Shaping a minibinder against a Xenorhabdus transglutaminase-like protein

The target is a transglutaminase-like domain-containing protein from Xenorhabdus, and the sequence here may represent just one domain of it. The binding site is a mostly helical surface, with a few loop residues, that mixes nonpolar, polar and positively charged side chains.

Target sequence: MSMLTLRYLFLAKQAINYVNNTVGVISPNQLPTQTQEQQDERRRCNIELSRMRNSIQERLEPMLGNSNTLSDSFYRKYFLLSNFDTVTSHLGNCGEKTILAFSYLKMRGARPLELFDIDIDNKGEDAHSILVIGRVAGNDLFPNTWNRESVVCDPWNNQCYPSSLYDSKTPFTGRLILNYRYGNNIPR

The starting minibinder, 63 residues long: DFERDFLEQLFAIFVKYVKRGKKKKARGVAEFMLDALEYLAKNGRPELAEEFRERMKKYLAML

The two are predicted to dock like this:
């Protein structure tokens, strides 16, 4: 295992710790539902998360104008809005946790950074979000083609691993979708 | 300027937690901020790092 891979794993672990322990982000879709009290709490958390997501969507709407692709400016504003709500509310599912980890890693100088979704079972309904650190080669659909130094960071699943282990470590099956890439070859 | 904008958000949250007496949460945000400022100081943004370190100083003393 290369020194670069070890550095990426270290940073990914720190990002996951920041999200899950330092901030203490709770994912409503991981909450237990065995009692009525638990079901009510999960519903309350889902309502709050939906309200925050809707507010963010409304504030981003002016940026969706004539562009066929979402800009760096769009993602910058989106991440800042989402991070603020996630840190202050302590609520977020895989998307919110992954966005906060992305911002953590960006501020620690990890590059390149990529935000992927897994289209769970190829249904186009549910997605699981992950980060990839240090990918500079390979087809974005096929992790086994990625450079060996790259690392997957999965805060919702509380895991990070070299991308060569993607097939054995991923919690979901489905096609990968690259949503955003930041920082080509700026620091390794 | 993502770095400044994000630091401004974190600083606002940090000050809010300090003023509300939520010391554990304040320390968590501060720890990340200080790590980020150290990176920035070593990587082309020493003036930004010093600005925020100075702004944080009196609030860190309250923890």
């Amino acid at each position: 295992m290369s020194m670069l891979t070890l550095r990426y794993l270290f940073l990914a672990k720190q990002a996951i710790n920041y999200v899950n322990n330092t901030v203490g982000v709770i994912s409503p879709n991981q909450l237990p539902t065995q009692t009525q009290e638990q079901q009510d709490e999960r519903r309350r958390c889902n309502i709050e998360l939906s309200r925050m997501r809707n507010s963010i969507q409304e504030r981003l709407e002016p940026m969706l104008g004539n562009s066929n692709t979402l800009s760096d400016s769009f993602y910058r504003k989106y991440f800042l809005l989402s991070n603020f709500d996630t840190v202050t509310s302590h609520l977020g599912n895989c998307g919110e946790k992954t966005i906060l980890a992305f911002s953590y890693l960006k501020m620690r100088g990890a590059r390149p950074l990529e935000l992927f979704d897994i289209d769970i079972d190829n249904k186009g309904e549910d997605a699981h979000s992950i980060l990839v650190i240090g990918r500079v080669a390979g087809n974005d659909l096929f992790p086994n083609t990625w450079n060996r130094e790259s690392v997957v960071c999965d805060p919702w699943n509380n895991q990070c691993y070299p991308s060569s282990l993607y097939d054995s470590k991923t919690p979901f099956t489905g096609r990968l979708i690259l949503n955003y890439r930041y920082g080509n070859n700026i620091p390794r | 300027d993502f770095e400044r904008d994000f630091l401004e958000q974190l600083f606002a949250i940090f000050v809010k937690y300090v003023k509300r007496g939520k010391k554990k949460k304040a320390r968590g945000v501060a720890e990340f901020m200080l790590d980020a400022l150290e990176y920035l100081a070593k990587n082309g943004r020493p003036e930004l790092a010093e600005e925020f370190r100075e702004r944080m100083k009196k609030y860190l003393a309250m923890l």

All structures and binding effects described here come from computation, and none has been measured. Each mutant carries one replacement in the binder and is compared with the reference, meaning the best design so far. The starting design is the first reference.

1. Q: Phe32, on the binder's second helix, rests against target Tyr18, Tyr104 and Met107. What verdict would you give p.Phe32Met? A: Very unfavourable; predicted binding falls sharply. The mutant has no reliably modelled binding position. Flexible methionine may be a poor substitute for a flat ring among these tyrosines.

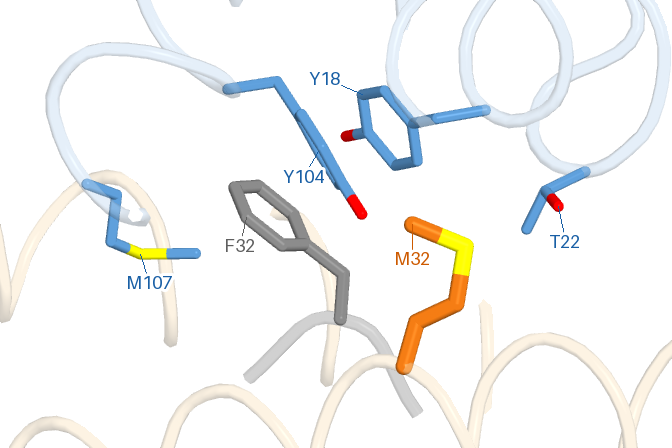
The p.Phe32Met site, with the old side chain in gray, any new one in orange, and target Tyr18, Thr22, Tyr104 and Met107 in blue. In every panel, a dashed line is a polar contact in that particular model; a bond that most other predictions lack is treated as absent in the text.

2. Q: Phe2, on the binder's first helix, nestles among target Arg76, Leu80, Ser103, Lys106 and Met107. Would p.Phe2Gln outcompete the reference? A: No, it is predicted to lose heavily. No convincing complex emerges, perhaps because a polar amide covers Leu80 and Met107 poorly.

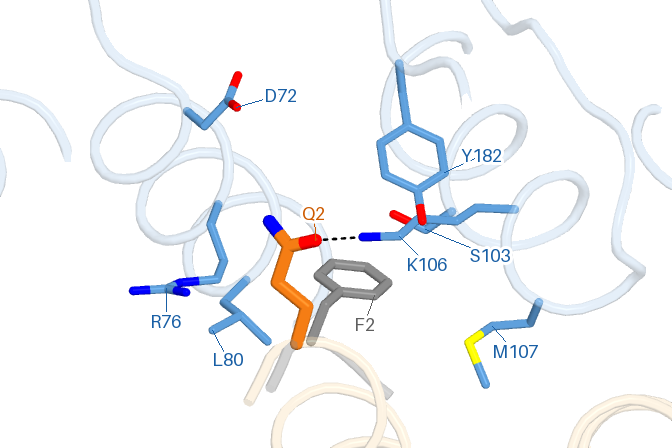
The p.Phe2Gln site with target Arg76, Leu80, Ser103, Lys106 and Met107.

3. Q: Binder Leu7, on the first helix, touches target Met107. What happens to binding with p.Leu7Asp? A: It is expected to deteriorate severely. The binder's placement becomes uncertain, which probably reflects the cost of pressing a charge against a nonpolar side chain.

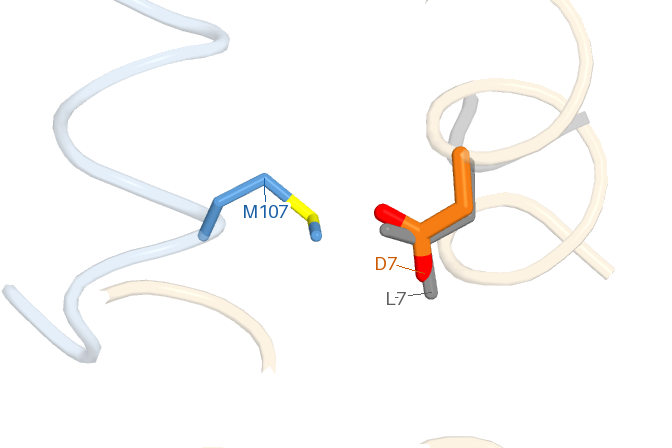
The p.Leu7Asp site beside target Met107.

4. Q: Binder Lys25, on the second helix, only grazes target His90. Does p.Lys25His improve or worsen binding? A: It greatly worsens predicted binding. The mutant cannot be placed reliably, and so faint an original contact does not explain why.

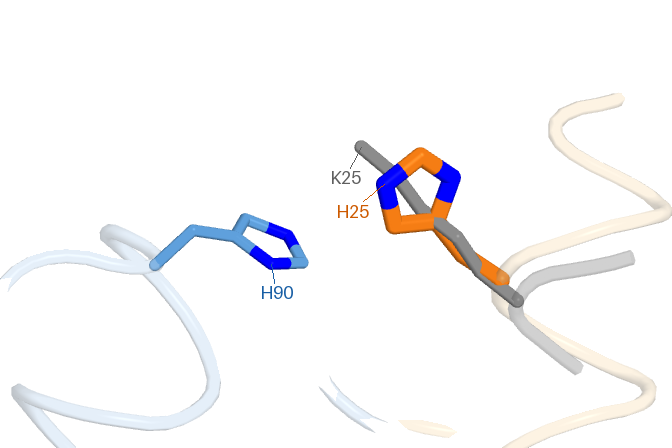
The p.Lys25His site near target His90.

5. Q: Binder Ile13, on the first helix, leans on target Val87 and Thr88. What is your verdict on p.Ile13Val? A: Favourable; predicted binding goes up, and this mutant becomes the reference. Valine keeps Val87 but leaves Thr88, while binder Lys25 gains a hydrogen bond to the backbone of target Val23. Isoleucine's extra carbon may sit awkwardly here.

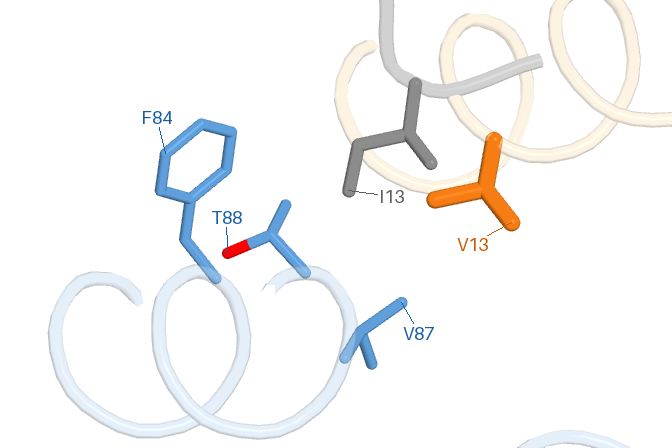
Replacement p.Ile13Val with target Phe84, Val87 and Thr88.

6. Q: Binder Val13 now contacts target Val87. Would p.Val13Leu outcompete the reference? A: Yes, by a wide predicted margin, and leucine is carried forward. It still meets Val87, and binder Tyr17 gains a hydrogen bond to the backbone of target Thr22. The Lys25 bond disappears, and binder Phe6 leaves target Leu80 and Asn83. Since leucine and isoleucine are the same size, shape probably matters: branching farther from the backbone may let the helix settle better.

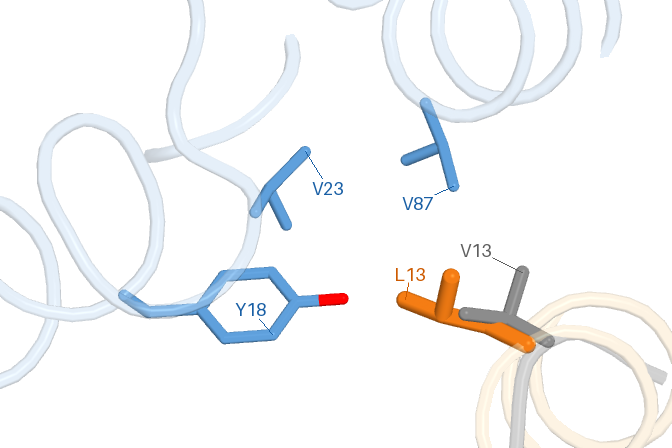
Replacement p.Val13Leu with target Tyr18, Val23 and Val87.

7. Q: Binder Phe2 touches the target's positively charged Arg76 and Lys106, as well as Leu80, Ser103 and Met107. What happens with p.Phe2Glu? A: Predicted binding deteriorates badly. Glutamate forms salt bridges with Arg76 and Lys106 but gives up Leu80, Ser103 and Met107. Charge pairing apparently cannot repay the loss of the ring's packing.

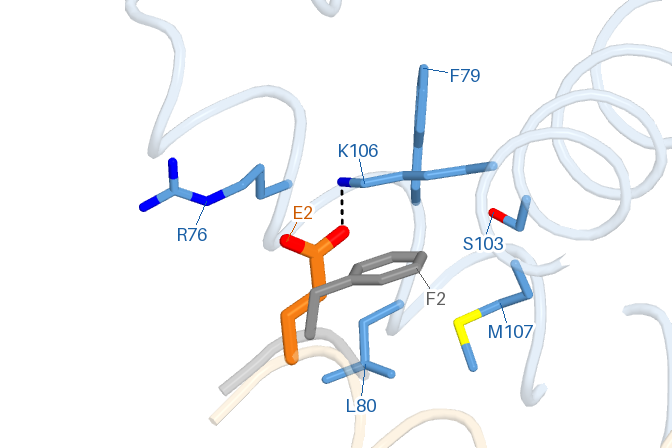
Replacement p.Phe2Glu with target Arg76, Leu80, Lys106 and Met107.

8. Q: In the Leu13 reference, binder Phe32 contacts target Tyr18, Tyr104, Met107 and Arg108. Does p.Phe32Met improve or worsen binding in this setting? A: It makes computed binding much worse. This time methionine is modelled against the tyrosines, but it misses Met107 and Arg108. The broad ring seems better able to span this patch.

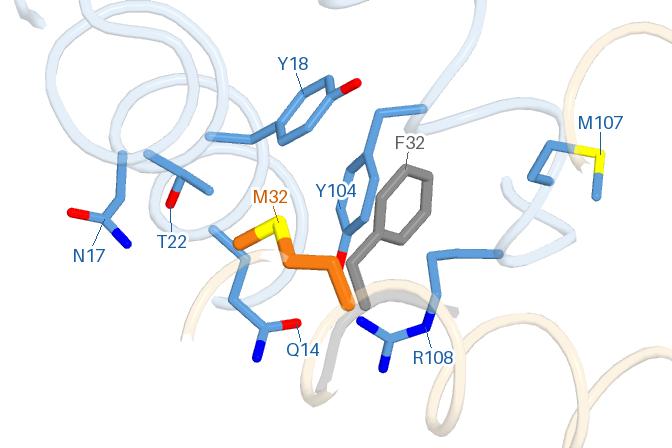
Replacement p.Phe32Met with target Tyr18, Tyr104, Met107 and Arg108.

9. Q: Binder Phe32 therefore still lies against target Arg108, Met107 and the tyrosines. How would you judge p.Phe32Asp? A: Very unfavourable; predicted binding drops steeply. No dependable bound arrangement appears. Aspartate could in principle pair with arginine, but it is probably too short and too polar for the rest of this surface.

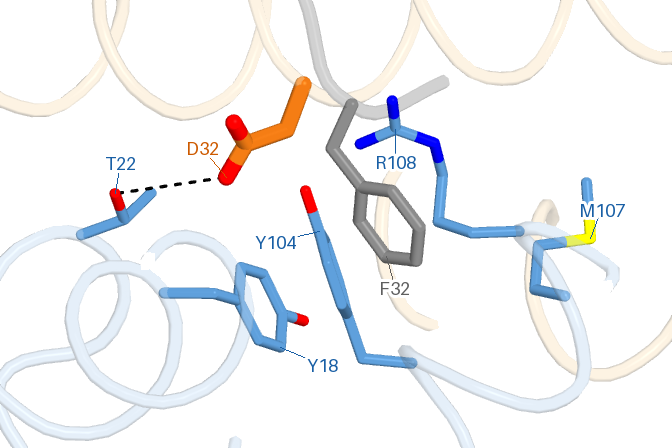
The p.Phe32Asp site with target Tyr18, Tyr104, Met107 and Arg108.

10. Q: Binder Val29, on the second helix, lightly brushes target Thr22. Would p.Val29Arg beat the reference? A: No, it is expected to fall far behind. The modelled complex becomes unreliable, possibly because a long, charged side chain has too little room here.

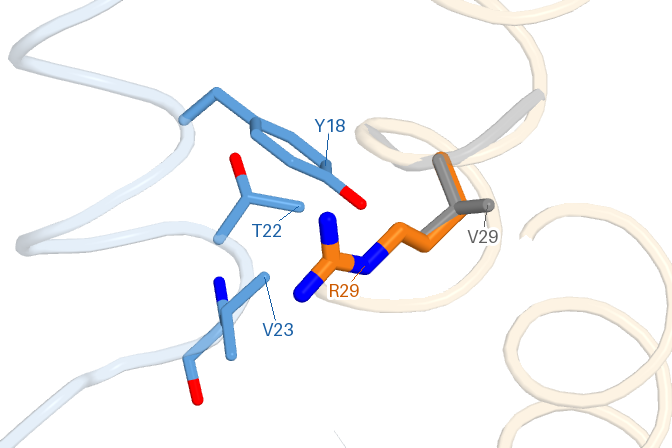
Replacement p.Val29Arg, overlaid on the earlier design's pose, with target Tyr18, Thr22 and Val23.

11. Q: Binder Leu10, on the first helix, sits against target Tyr18. What happens when the binder carries p.Leu10Asn? A: Predicted binding improves, and Asn10 joins Leu13 in the reference. Asparagine hydrogen-bonds to Tyr18. Binder Phe6 gains contact with target Tyr18, Asn83 and Leu100, although binder Phe32 loses Arg108. A polar group probably works here because it has a partner, and it may also help Phe6 settle in.

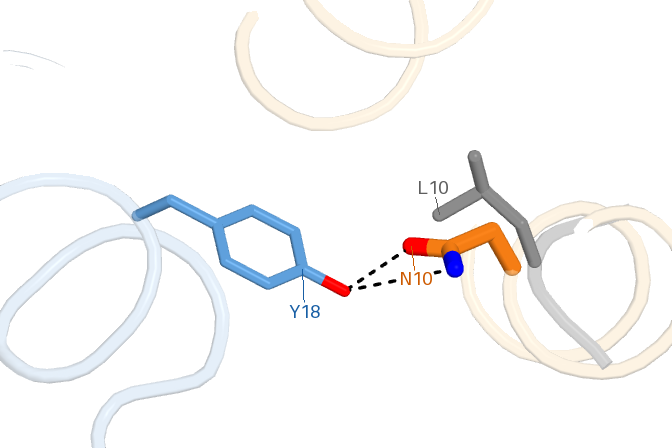
Replacement p.Leu10Asn beside target Tyr18.

12. Q: Binder Tyr17, on the first helix, hydrogen-bonds to the backbone of target Thr22 and Val23. Does p.Tyr17Phe help or hurt? A: Neither; the prediction looks neutral, and tyrosine stays. Removing the hydroxyl removes those bonds, but the ring now meets target His90, which may compensate.

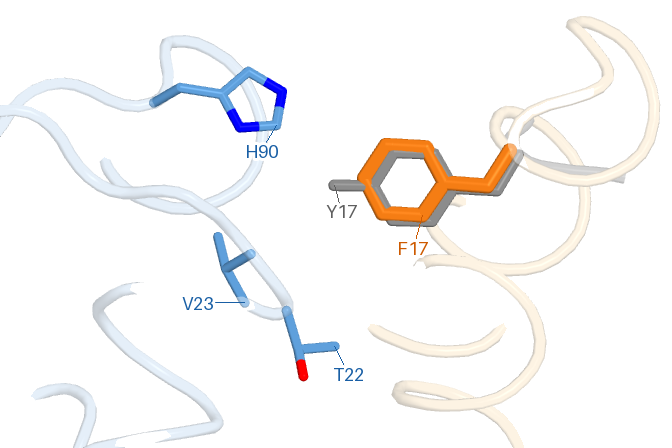
Replacement p.Tyr17Phe with target Thr22, Val23 and His90.

13. Q: Binder Asn10 shares a hydrogen bond with target Tyr18. What verdict would you give p.Asn10Phe? A: Strongly unfavourable; predicted binding goes far down. The binder finds no trustworthy placement. Phenylalanine cannot make the amide's bond and, being larger than asparagine or leucine, may crowd the interface.

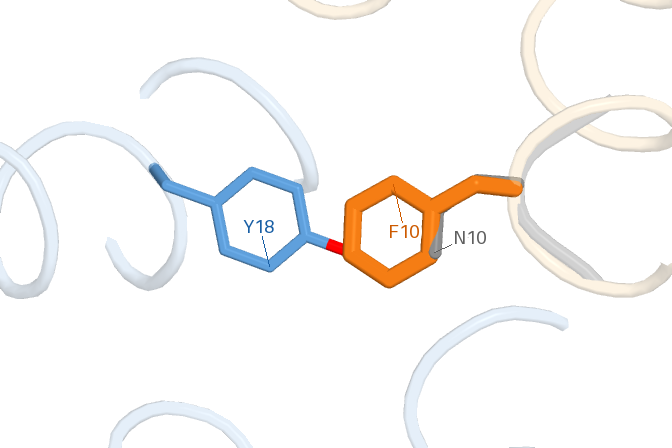
Replacement p.Asn10Phe, overlaid on the earlier design's pose, beside target Tyr18.

14. Q: Binder Phe6, on the first helix, is surrounded by target Tyr18, Asn83, Leu100, Ser103 and Met107. Would p.Phe6His outcompete the reference? A: No, it is predicted to lose by a long way. Histidine hydrogen-bonds to Asn83 and touches Leu80 and Met107, but loses Tyr18, Leu100 and Ser103. The smaller, more polar ring probably fills this space less well.

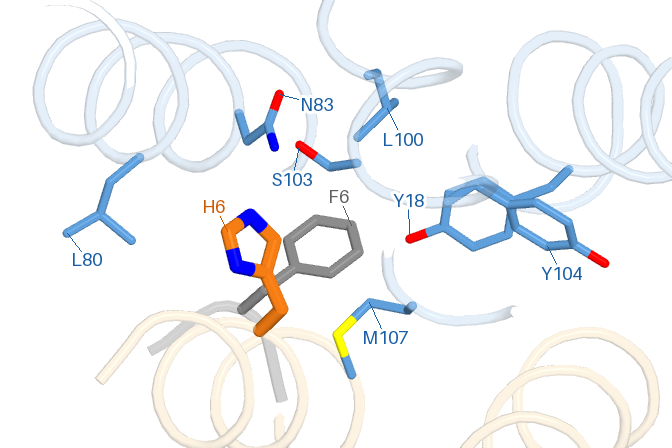
Replacement p.Phe6His with target Tyr18, Leu80, Asn83, Leu100 and Met107.

15. Q: Binder Phe32 currently meets target Tyr18, Tyr104 and Met107. What happens with p.Phe32Ile? A: Modelled binding deteriorates. Isoleucine keeps the tyrosines and reaches Thr22 but loses Met107, while binder Phe2 and Phe6 also shed contacts. A branched, nonpolar side chain seems to replace the ring only in part.

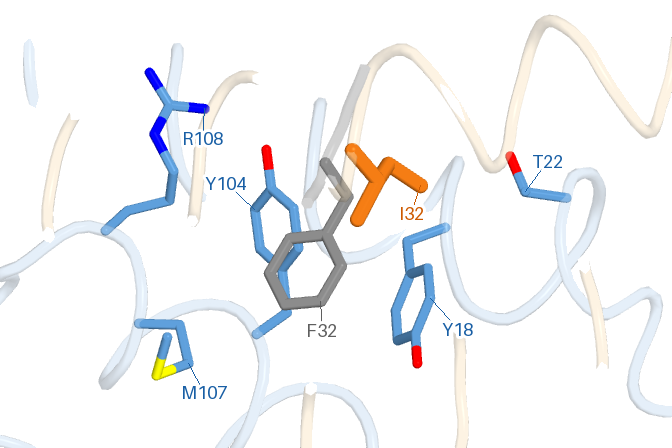
Replacement p.Phe32Ile with target Tyr18, Thr22, Tyr104 and Met107.

16. Q: Binder Val29 now rests on target Thr22. Does p.Val29Ile improve or worsen binding? A: Neither; predicted binding stays about level, and valine is kept. Isoleucine holds the same contact. Elsewhere, binder Phe32 regains target Arg108, and binder Lys16 loses its hydrogen bond to target His90. The position appears to tolerate modest nonpolar growth.

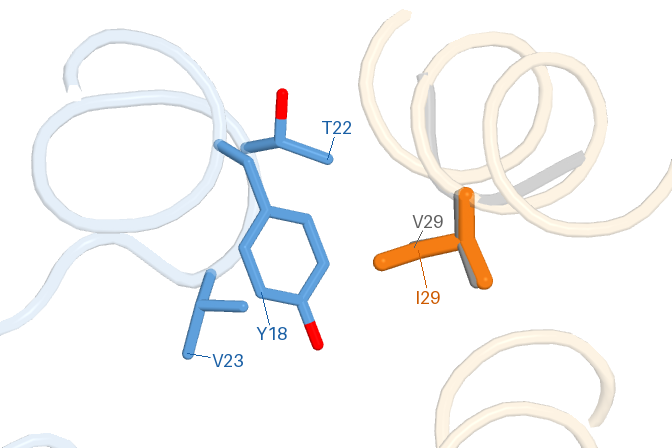
Replacement p.Val29Ile with target Tyr18, Thr22 and Val23.

17. Q: Binder Asp35, on the second helix, lies against target Arg108 and forms a salt bridge with it. How would you rate p.Asp35Asn? A: Neutral; computed binding is roughly flat, so the reference stands. Asparagine keeps the contact without the salt bridge, and binder Phe32 also reaches Arg108. The charge pair may add little, or the extra packing may offset its loss.

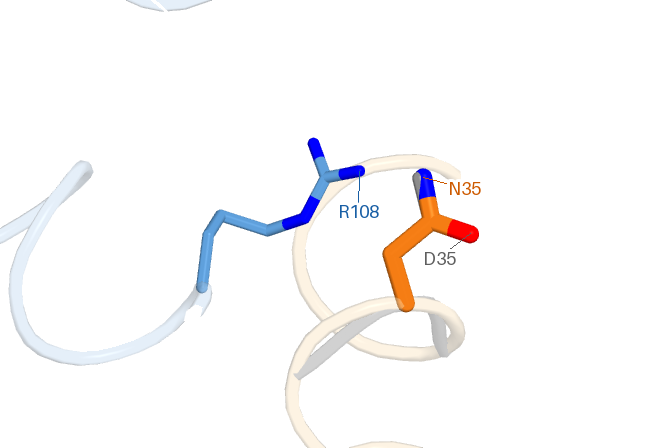
Replacement p.Asp35Asn beside target Arg108.

18. Q: Binder Ala12, on the first helix, has no consistent contact with the target. Would p.Ala12Ser outcompete the reference? A: Plausibly not; they are predicted to be evenly matched, and alanine remains. Serine makes no lasting contact either, which probably explains why its hydroxyl matters so little.

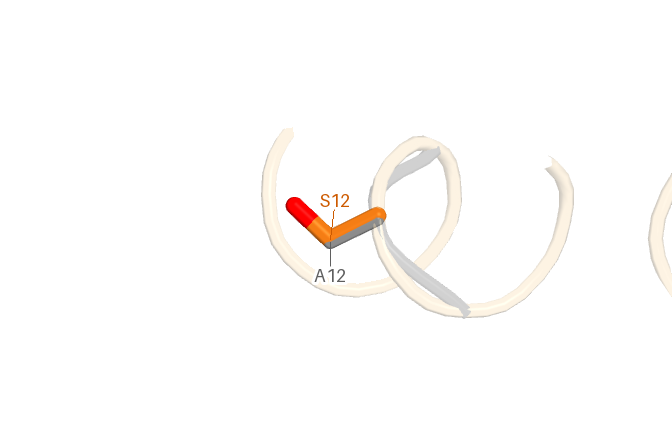
Replacement p.Ala12Ser, with no target residue near enough to draw.

The best design overall is mutant 11, which differs from the start by p.Leu10Asn and p.Ile13Leu. It is predicted to bind far better than the starting design, and its interface is modelled with confidence.

Its sequence: DFERDFLEQNFALFVKYVKRGKKKKARGVAEFMLDALEYLAKNGRPELAEEFRERMKKYLAML

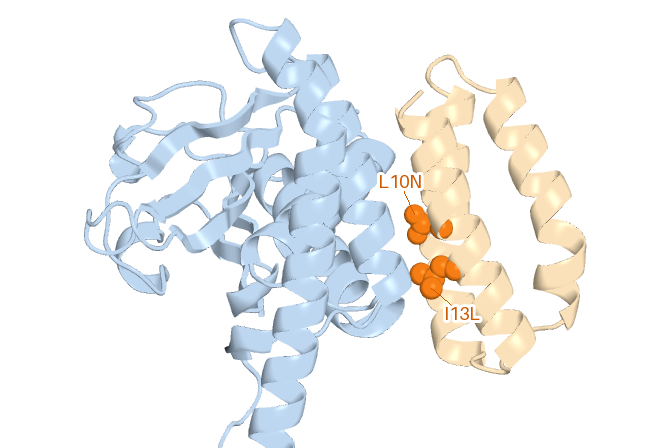
The whole final complex, with the target in pale blue, the binder in pale orange, and the side chains from p.Leu10Asn and p.Ile13Leu as orange spheres.

The predictions favour a binder that gathers nonpolar side chains around target Met107. Binder Phe2, Phe6 and Phe32 carry this part of the interface, supported by Leu7, and phenylalanine beats every alternative tried at those three positions. Nearby, the preference is for asparagine at binder position 10 to hydrogen-bond with target Tyr18, and for leucine at 13 to fit against target Val87. Other binder positions are more forgiving: 17 accepts tyrosine or phenylalanine, 29 valine or isoleucine, 35 aspartate or asparagine, and 12 alanine or serine.

The predictions argue against acidic residues at binder positions 2, 7 and 32, a bulky ring at 10, arginine at 29 and, for unclear reasons, histidine at 25. Above all, they favour keeping the phenylalanine rings against the target, even where a replacement offers a new salt bridge or hydrogen bond.